# Shaping a nanobody interface against a ribonuclease P protein

The target was the ribonuclease P protein component from *Candidatus* Atelocyanobacterium thalassa.

Target sequence: MGLPKNNRLRHYKAFKSVYKRGECYQSSQFIMHSLFDTNKNHQILPTQFGISISQKVSKKAIVRNYLKRQVKSVIRTFLPKIVSGYQVVIVVKKQPQVCQYNIFLREIKELLINAKIVYGY

Starting nanobody, numbered sequentially along its chain: QVQLVESGGGLVQAGASLRLSCAASGSLLSAPNFVLGWYRQAPGKQRELVAAIYTHTGIINYADSVKGRFTISRDRAKNMVYLQMNSLKPEDTAVYYCNFNAYVRGRNYDSWGQGTQVTVSS

In silico complex, binder last:
Amino acid sequence: MGLPKNNRLRHYKAFKSVYKRGECYQSSQFIMHSLFDTNKNHQILPTQFGISISQKVSKKAIVRNYLKRQVKSVIRTFLPKIVSGYQVVIVVKKQPQVCQYNIFLREIKELLINAKIVYGY
Amino acid sequence: QVQLVESGGGLVQAGASLRLSCAASGSLLSAPNFVLGWYRQAPGKQRELVAAIYTHTGIINYADSVKGRFTISRDRAKNMVYLQMNSLKPEDTAVYYCNFNAYVRGRNYDSWGQGTQVTVSS
């Protein structure tokens, strides 16, 4: 159900770095921040994703967990075509109703393409 | 896999210029992202980064000690990587290695050339 271990952005310092230094992309449902990792070891690492959902989106944990799972499911469908070396944070915007999976799929695809994080589309 | 063959090393005087070449070949050169780089190792010291180019973004990193003097470049059509070394110093004396690094289909690939000696006399 979750993302592969190597594709998870885990450290809160990494989230801060992506917010501070990354490029910002927007859609109706999401804000995506992406940072290409040029660490001093020059080793390319797998692209890592973090998902941020505030209580302002929903006070109900069950709703926030559902949204997070949907975003992870969408990301998994693109993993075979993901360009390595990025750190990405996807912020879920406040929504009047929980959106359908196909809307999440379309918007996240467009964000990844615009950020040049996927290839072959 | 990727094969790397360096050339262009030699003995030069301080202040001179030298251009290193690295011929790359192999199927992983078609990967969507990889790093091509130059490292060097002086006697009794650890291998250190000199310059690297990230092929997806075009970002180039240099070691502080070579900034402004060295330039890494790539000829994509010929699969060549170059290191133009200007204003050489005795401290630049080392074996210089070409490097390829990629993460493809869950695997890290890290390939090295045989190295080429650069000696800078005072």

All structures here were modelled, so every effect on binding is a prediction rather than a measurement.

## The CDR2 loop and its neighbours

Step 1 changed the binder's tyrosine 54 to asparagine, histidine 56 and threonine 57 to aspartate, and asparagine 99 to histidine. This variant's predicted grip on the target was far looser. Tyr54, His56 and Thr57 had together covered a patch including target Phe36, Val83 and Tyr86, while Asn99 had no lasting contact. Two negative charges may have suited that largely nonpolar patch poorly, but the variant could not be placed reliably. The starting design remained the incumbent, the best so far and the basis for the next step.

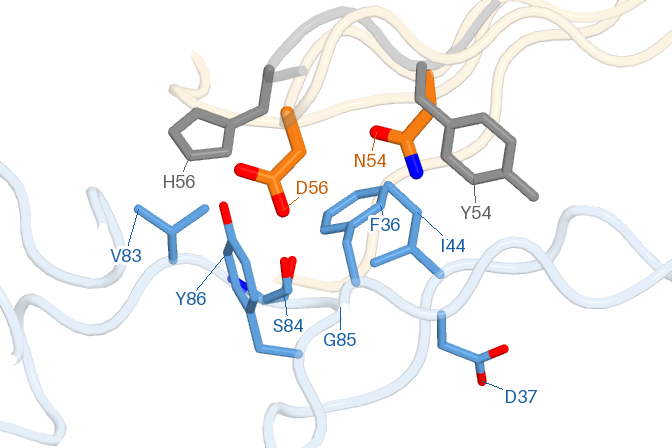
Tyrosine 54 to asparagine and histidine 56 to aspartate, overlaid on the earlier pose near target Phe36, Val83 and Tyr86, with old side chains gray, new ones orange and target residues blue. The close-ups each come from a single predicted structure, whose polar contacts are dashed; the text goes by what most predictions agree on, which may be fewer bonds.

Step 2 changed asparagine 33 to histidine, valine 35 to phenylalanine, histidine 56 to proline and isoleucine 59 to tyrosine. Following these mutations, the nanobody was predicted to bind far more weakly. All four original residues had touched the target, and three replacements were bulkier. Crowding was plausible, but no dependable pose emerged to show it.

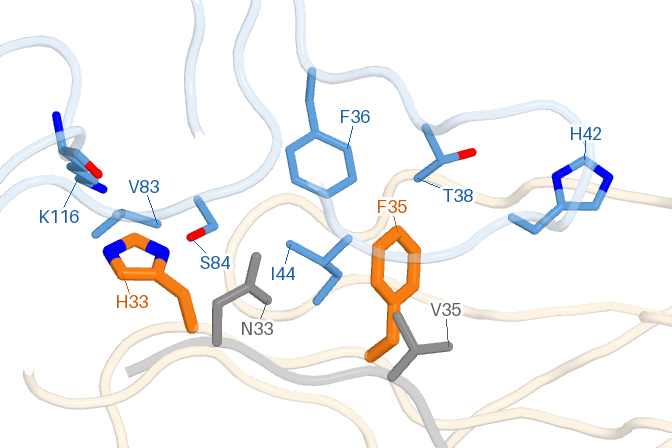
Asparagine 33 to histidine and valine 35 to phenylalanine, near target Phe36, His42, Ile44 and Val83.

In step 3, histidine 56 to leucine, placed alone in the incumbent, shifted predicted binding unfavorably. His56 had rested against target Val83, Tyr86 and Lys116, hydrogen bonding to Tyr86 and the Lys116 backbone. Leucine kept only the packing against Tyr86. Its side chain cannot form hydrogen bonds, which probably contributed to the loss.

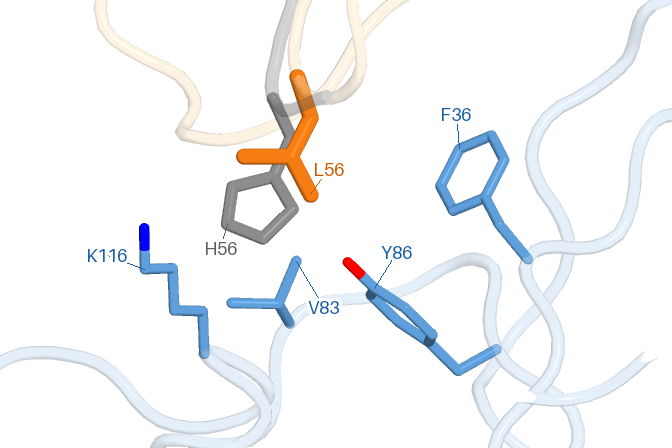
Histidine 56 to leucine, beside target Val83, Tyr86 and Lys116.

## Around target Ile44 and Val83

Step 4 combined valine 35 to isoleucine, tyrosine 54 to isoleucine, isoleucine 59 to leucine and tyrosine 103 to threonine. The modelled grip was far looser than before. Two aromatic rings disappeared, including that of Tyr103, which had lain against target Ile44, Pro46 and Ser84. With an uncertain pose and four simultaneous mutations, the cause stayed unresolved.

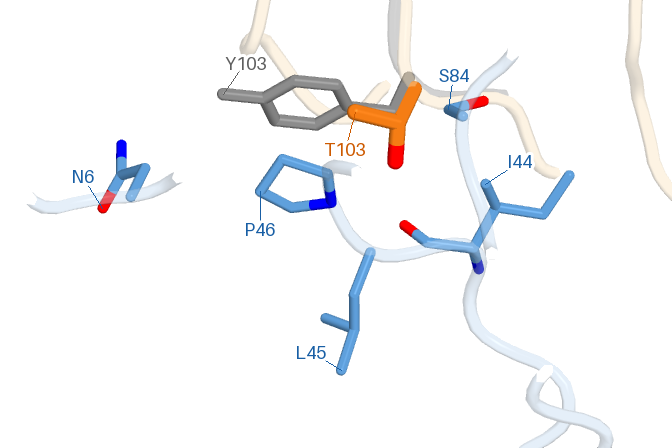
Tyrosine 103 to threonine, overlaid on the earlier pose near target Ile44, Pro46 and Ser84.

Following valine 35 to alanine in step 5, the nanobody was predicted to bind more strongly, and this variant became the incumbent. Val35, in CDR1, had pressed against target His42 and Ile44, whereas alanine only grazed Ile44. Binder Tyr54 traded its packing against His42 for a hydrogen bond to that residue's backbone, while Asn33 and Ile59 lost contact with target Phe36 and Thr38, respectively. The smaller side chain may have let the target loop settle more favorably.

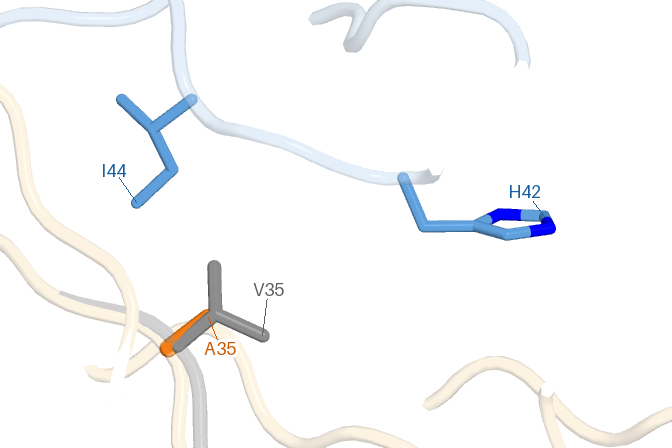
Valine 35 to alanine, beside target His42 and Ile44.

In step 6, putting tyrosine 103 to threonine into the incumbent moved computed binding unfavorably. This CDR3 position still touched target Leu45, Pro46 and Ser84 and kept its backbone hydrogen bond to Ser84. Packing against target Ile44 gave way to hydrogen bonds from binder Thr103 and Asn108 to the Ile44 backbone. The added bonds apparently did not repay the lost packing.

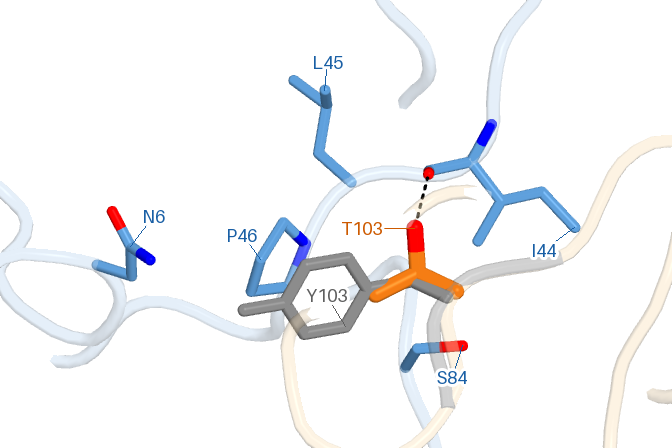
Tyrosine 103 to threonine, with target Ile44, Leu45, Pro46 and Ser84.

Step 7 changed histidine 56 to proline, and the expected grip was far looser. Proline merely brushed target Val83, losing both hydrogen bonds and even the Tyr86 packing that leucine had retained. Its ring also restricts the backbone, which may have distorted CDR2.

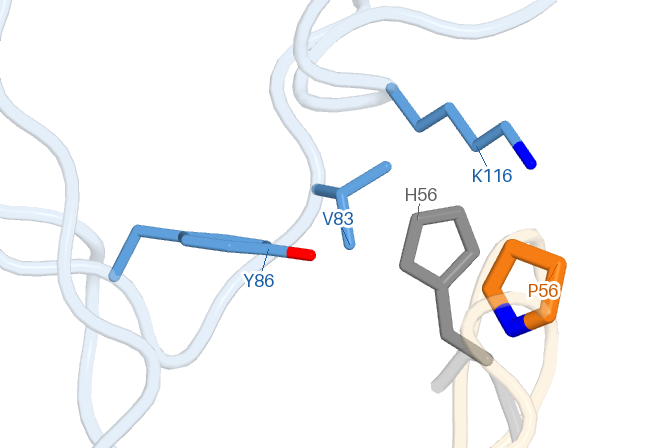
Histidine 56 to proline, near target Val83, Tyr86 and Lys116.

After phenylalanine 34 to isoleucine in step 8, the nanobody was predicted to bind about as strongly as before. Either residue only skimmed target Ile44, suggesting that this side chain contributed little to the interface. The incumbent kept Phe34.

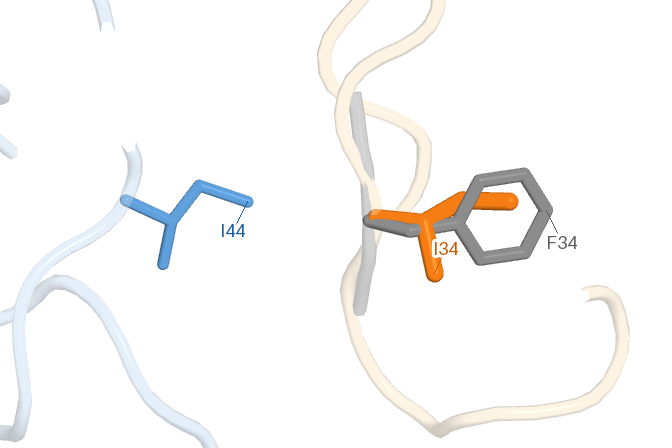
Phenylalanine 34 to isoleucine, near target Ile44.

In step 9, asparagine 101 to glutamate shifted the incumbent's predicted binding sharply for the worse. Both residues lay against target Gln43, but only asparagine hydrogen bonded to the target's Ile44 backbone. Glutamate is longer, charged and lacks the amide's hydrogen bond donor, so either geometry or chemistry could have broken that link.

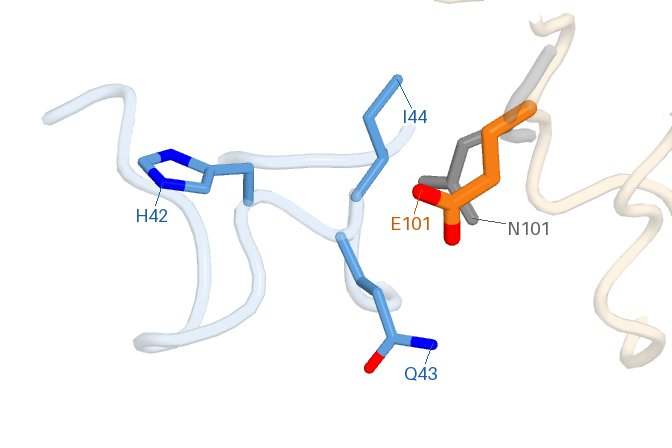
Asparagine 101 to glutamate, beside target Gln43 and Ile44.

Step 10 changed asparagine 33 to isoleucine, giving a looser modelled grip. Asn33 had touched target Val83 and hydrogen bonded to the Ser84 backbone. Isoleucine lost that bond while contacting target Phe36, Val83 and Ser84. A branched, nonpolar side chain may have fitted poorly beside this polar backbone despite its wider contact.

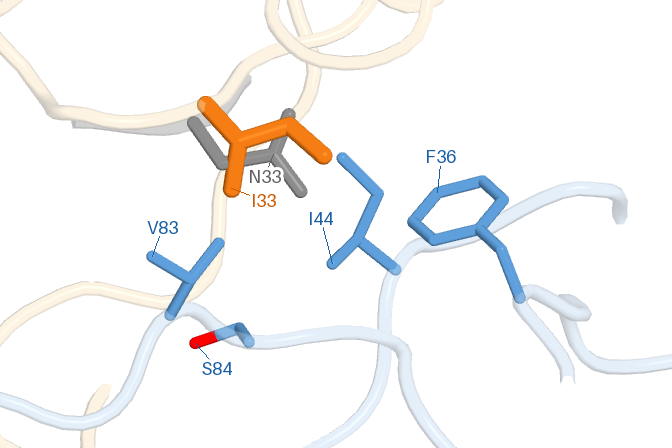
Asparagine 33 to isoleucine, with target Phe36, Val83 and Ser84.

## CDR3 and the adjoining loops

Following tyrosine 103 to asparagine in step 11, predicted binding was stronger, and Asn103 joined Ala35 in the incumbent. Asparagine stopped packing against target Ser84 but preserved the backbone hydrogen bond to it, along with packing against Ile44, Leu45 and Pro46. An aromatic ring thus seemed unnecessary. Keeping the Ile44 packing may have distinguished asparagine from threonine, although the contacts did not explain its advantage over tyrosine.

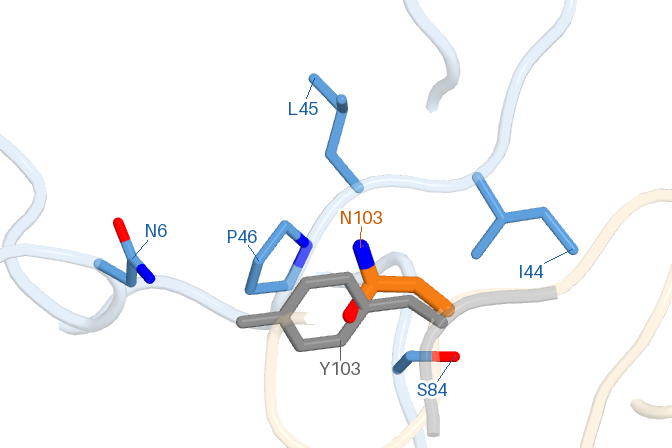
Tyrosine 103 to asparagine, with target Ile44, Leu45, Pro46 and Ser84.

Step 12 introduced histidine 56 to proline, threonine 57 to proline, asparagine 103 to tyrosine and asparagine 108 to tyrosine. Placed in the incumbent, they shifted computed binding very unfavorably. Pro57 still touched target Phe36, Tyr103 gained a hydrogen bond to target Asn6 but left Ile44 and Leu45, and Tyr108 settled against target Gln43 and Leu45. Pro56 again lost the histidine's hydrogen bonds and, given step 7, was the likeliest main cause.

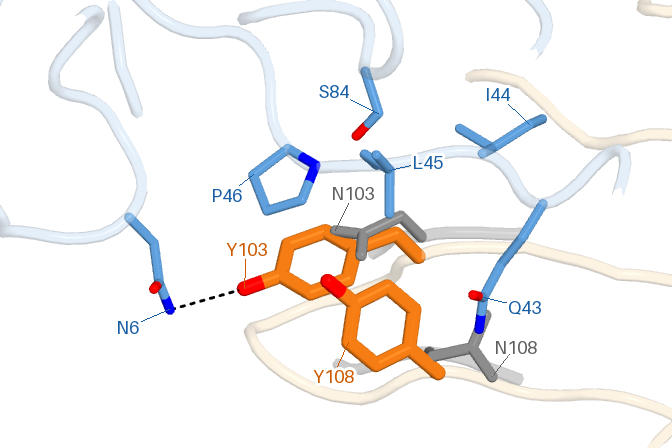
Asparagine 103 to tyrosine and asparagine 108 to tyrosine, near target Asn6, Gln43, Leu45 and Pro46.

Step 13 changed asparagine 33 to glycine, threonine 57 to proline, arginine 105 to lysine and asparagine 108 to serine. The predicted grip was tighter, and all four entered the incumbent. Gly33 and Ser108 made no persistent contact, Pro57 maintained packing against target Phe36, and Lys105 grazed target Pro80. Elsewhere, binder Ile59 gained packing against Phe36, and Asn103 against target Ser84. These adjustments may have outweighed losing Asn33's hydrogen bond, but no single mutation could be credited.

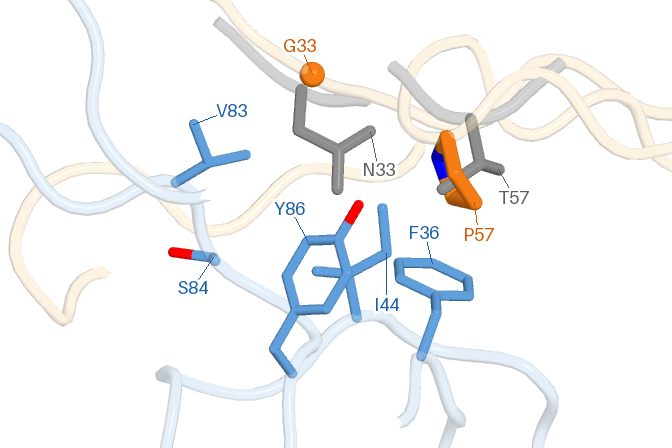
Asparagine 33 to glycine and threonine 57 to proline, near target Phe36, Val83 and Ser84.

Step 14 combined glycine 33 to asparagine, histidine 56 to lysine, asparagine 103 to tyrosine and valine 104 to leucine. Afterwards, the nanobody was expected to bind far more weakly. Asn33 recovered its bond to the target's Ser84 backbone, Tyr103 kept that position's contacts, and Leu104 lost a faint touch on Ser84. Lys56 reached only target Val83. Losing the bonds to target Tyr86 and Lys116 probably mattered, though the lysine was not tested alone.

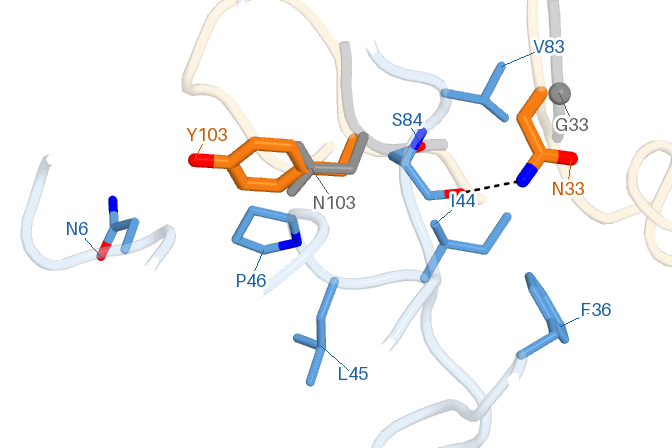
Asparagine 103 to tyrosine and glycine 33 to asparagine, with target Ile44, Pro46, Val83 and Ser84.

## The surface facing target His42

Step 15 changed proline 32 to valine, tyrosine 54 to tryptophan, asparagine 101 to lysine and asparagine 103 to serine. In the incumbent, these caused a large unfavorable shift in predicted binding. Pro32 had touched target Tyr119, while the other three had held the target loop from His42 to Pro46. Several supports may have failed together, but no trustworthy pose revealed the new contacts.

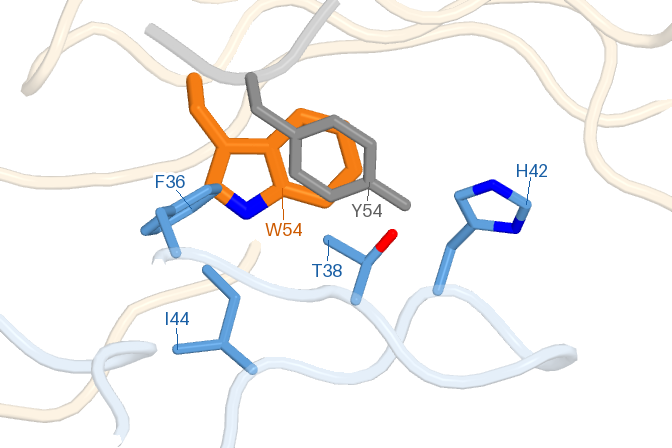
Tyrosine 54 to tryptophan, near target Phe36, Thr38, His42 and Ile44.

Step 16 changed alanine 35 to leucine, and the modelled grip was looser. Leucine made only glancing contact with target His42 and Ile44, although binder Tyr39 gained a hydrogen bond to the target's Asn41 backbone. The contacts alone did not explain the loss, but alanine's advantage over both valine and leucine suggested limited room.

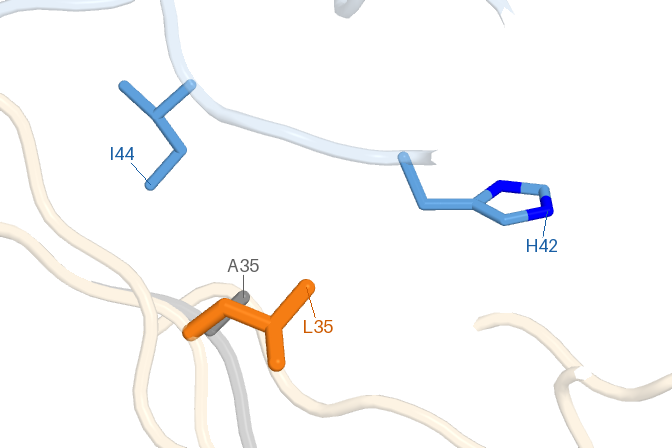
Alanine 35 to leucine, beside target His42 and Ile44.

## The interface as a whole

The best design was the incumbent from step 13, with a confidently modelled interface and far better predicted binding than the start. It carried Gly33, Ala35, Pro57, Asn103, Lys105 and Ser108.

Final sequence: QVQLVESGGGLVQAGASLRLSCAASGSLLSAPGFALGWYRQAPGKQRELVAAIYTHPGIINYADSVKGRFTISRDRAKNMVYLQMNSLKPEDTAVYYCNFNANVKGRSYDSWGQGTQVTVSS

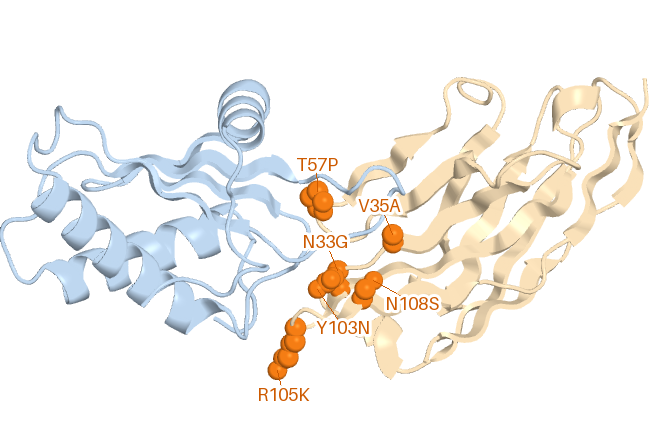
The final complex, with the target pale blue, the binder pale orange and side chains differing from the start as orange spheres.

The predictions favored a binder that paired nonpolar packing with hydrogen bonds to the target's loops. The clearest preferences were histidine at 56, bonding to target Tyr86 and the Lys116 backbone, and asparagine at 101, bonding to the target's Ile44 backbone. They also favored a small residue at 35 and asparagine at 103, lying along target Ile44 to Pro46. Binder Tyr54, Pro57 and Ile59 covered target Phe36, while Pro32 and framework Leu49 met target Tyr119 and His42, respectively. Aromatic or nonpolar side chains seemed suitable at those positions, though none was tested alone.

The predictions argued against leucine or proline at 56, glutamate at 101, added bulk at 35, isoleucine at 33 and threonine at 103, even where a replacement brought new contacts.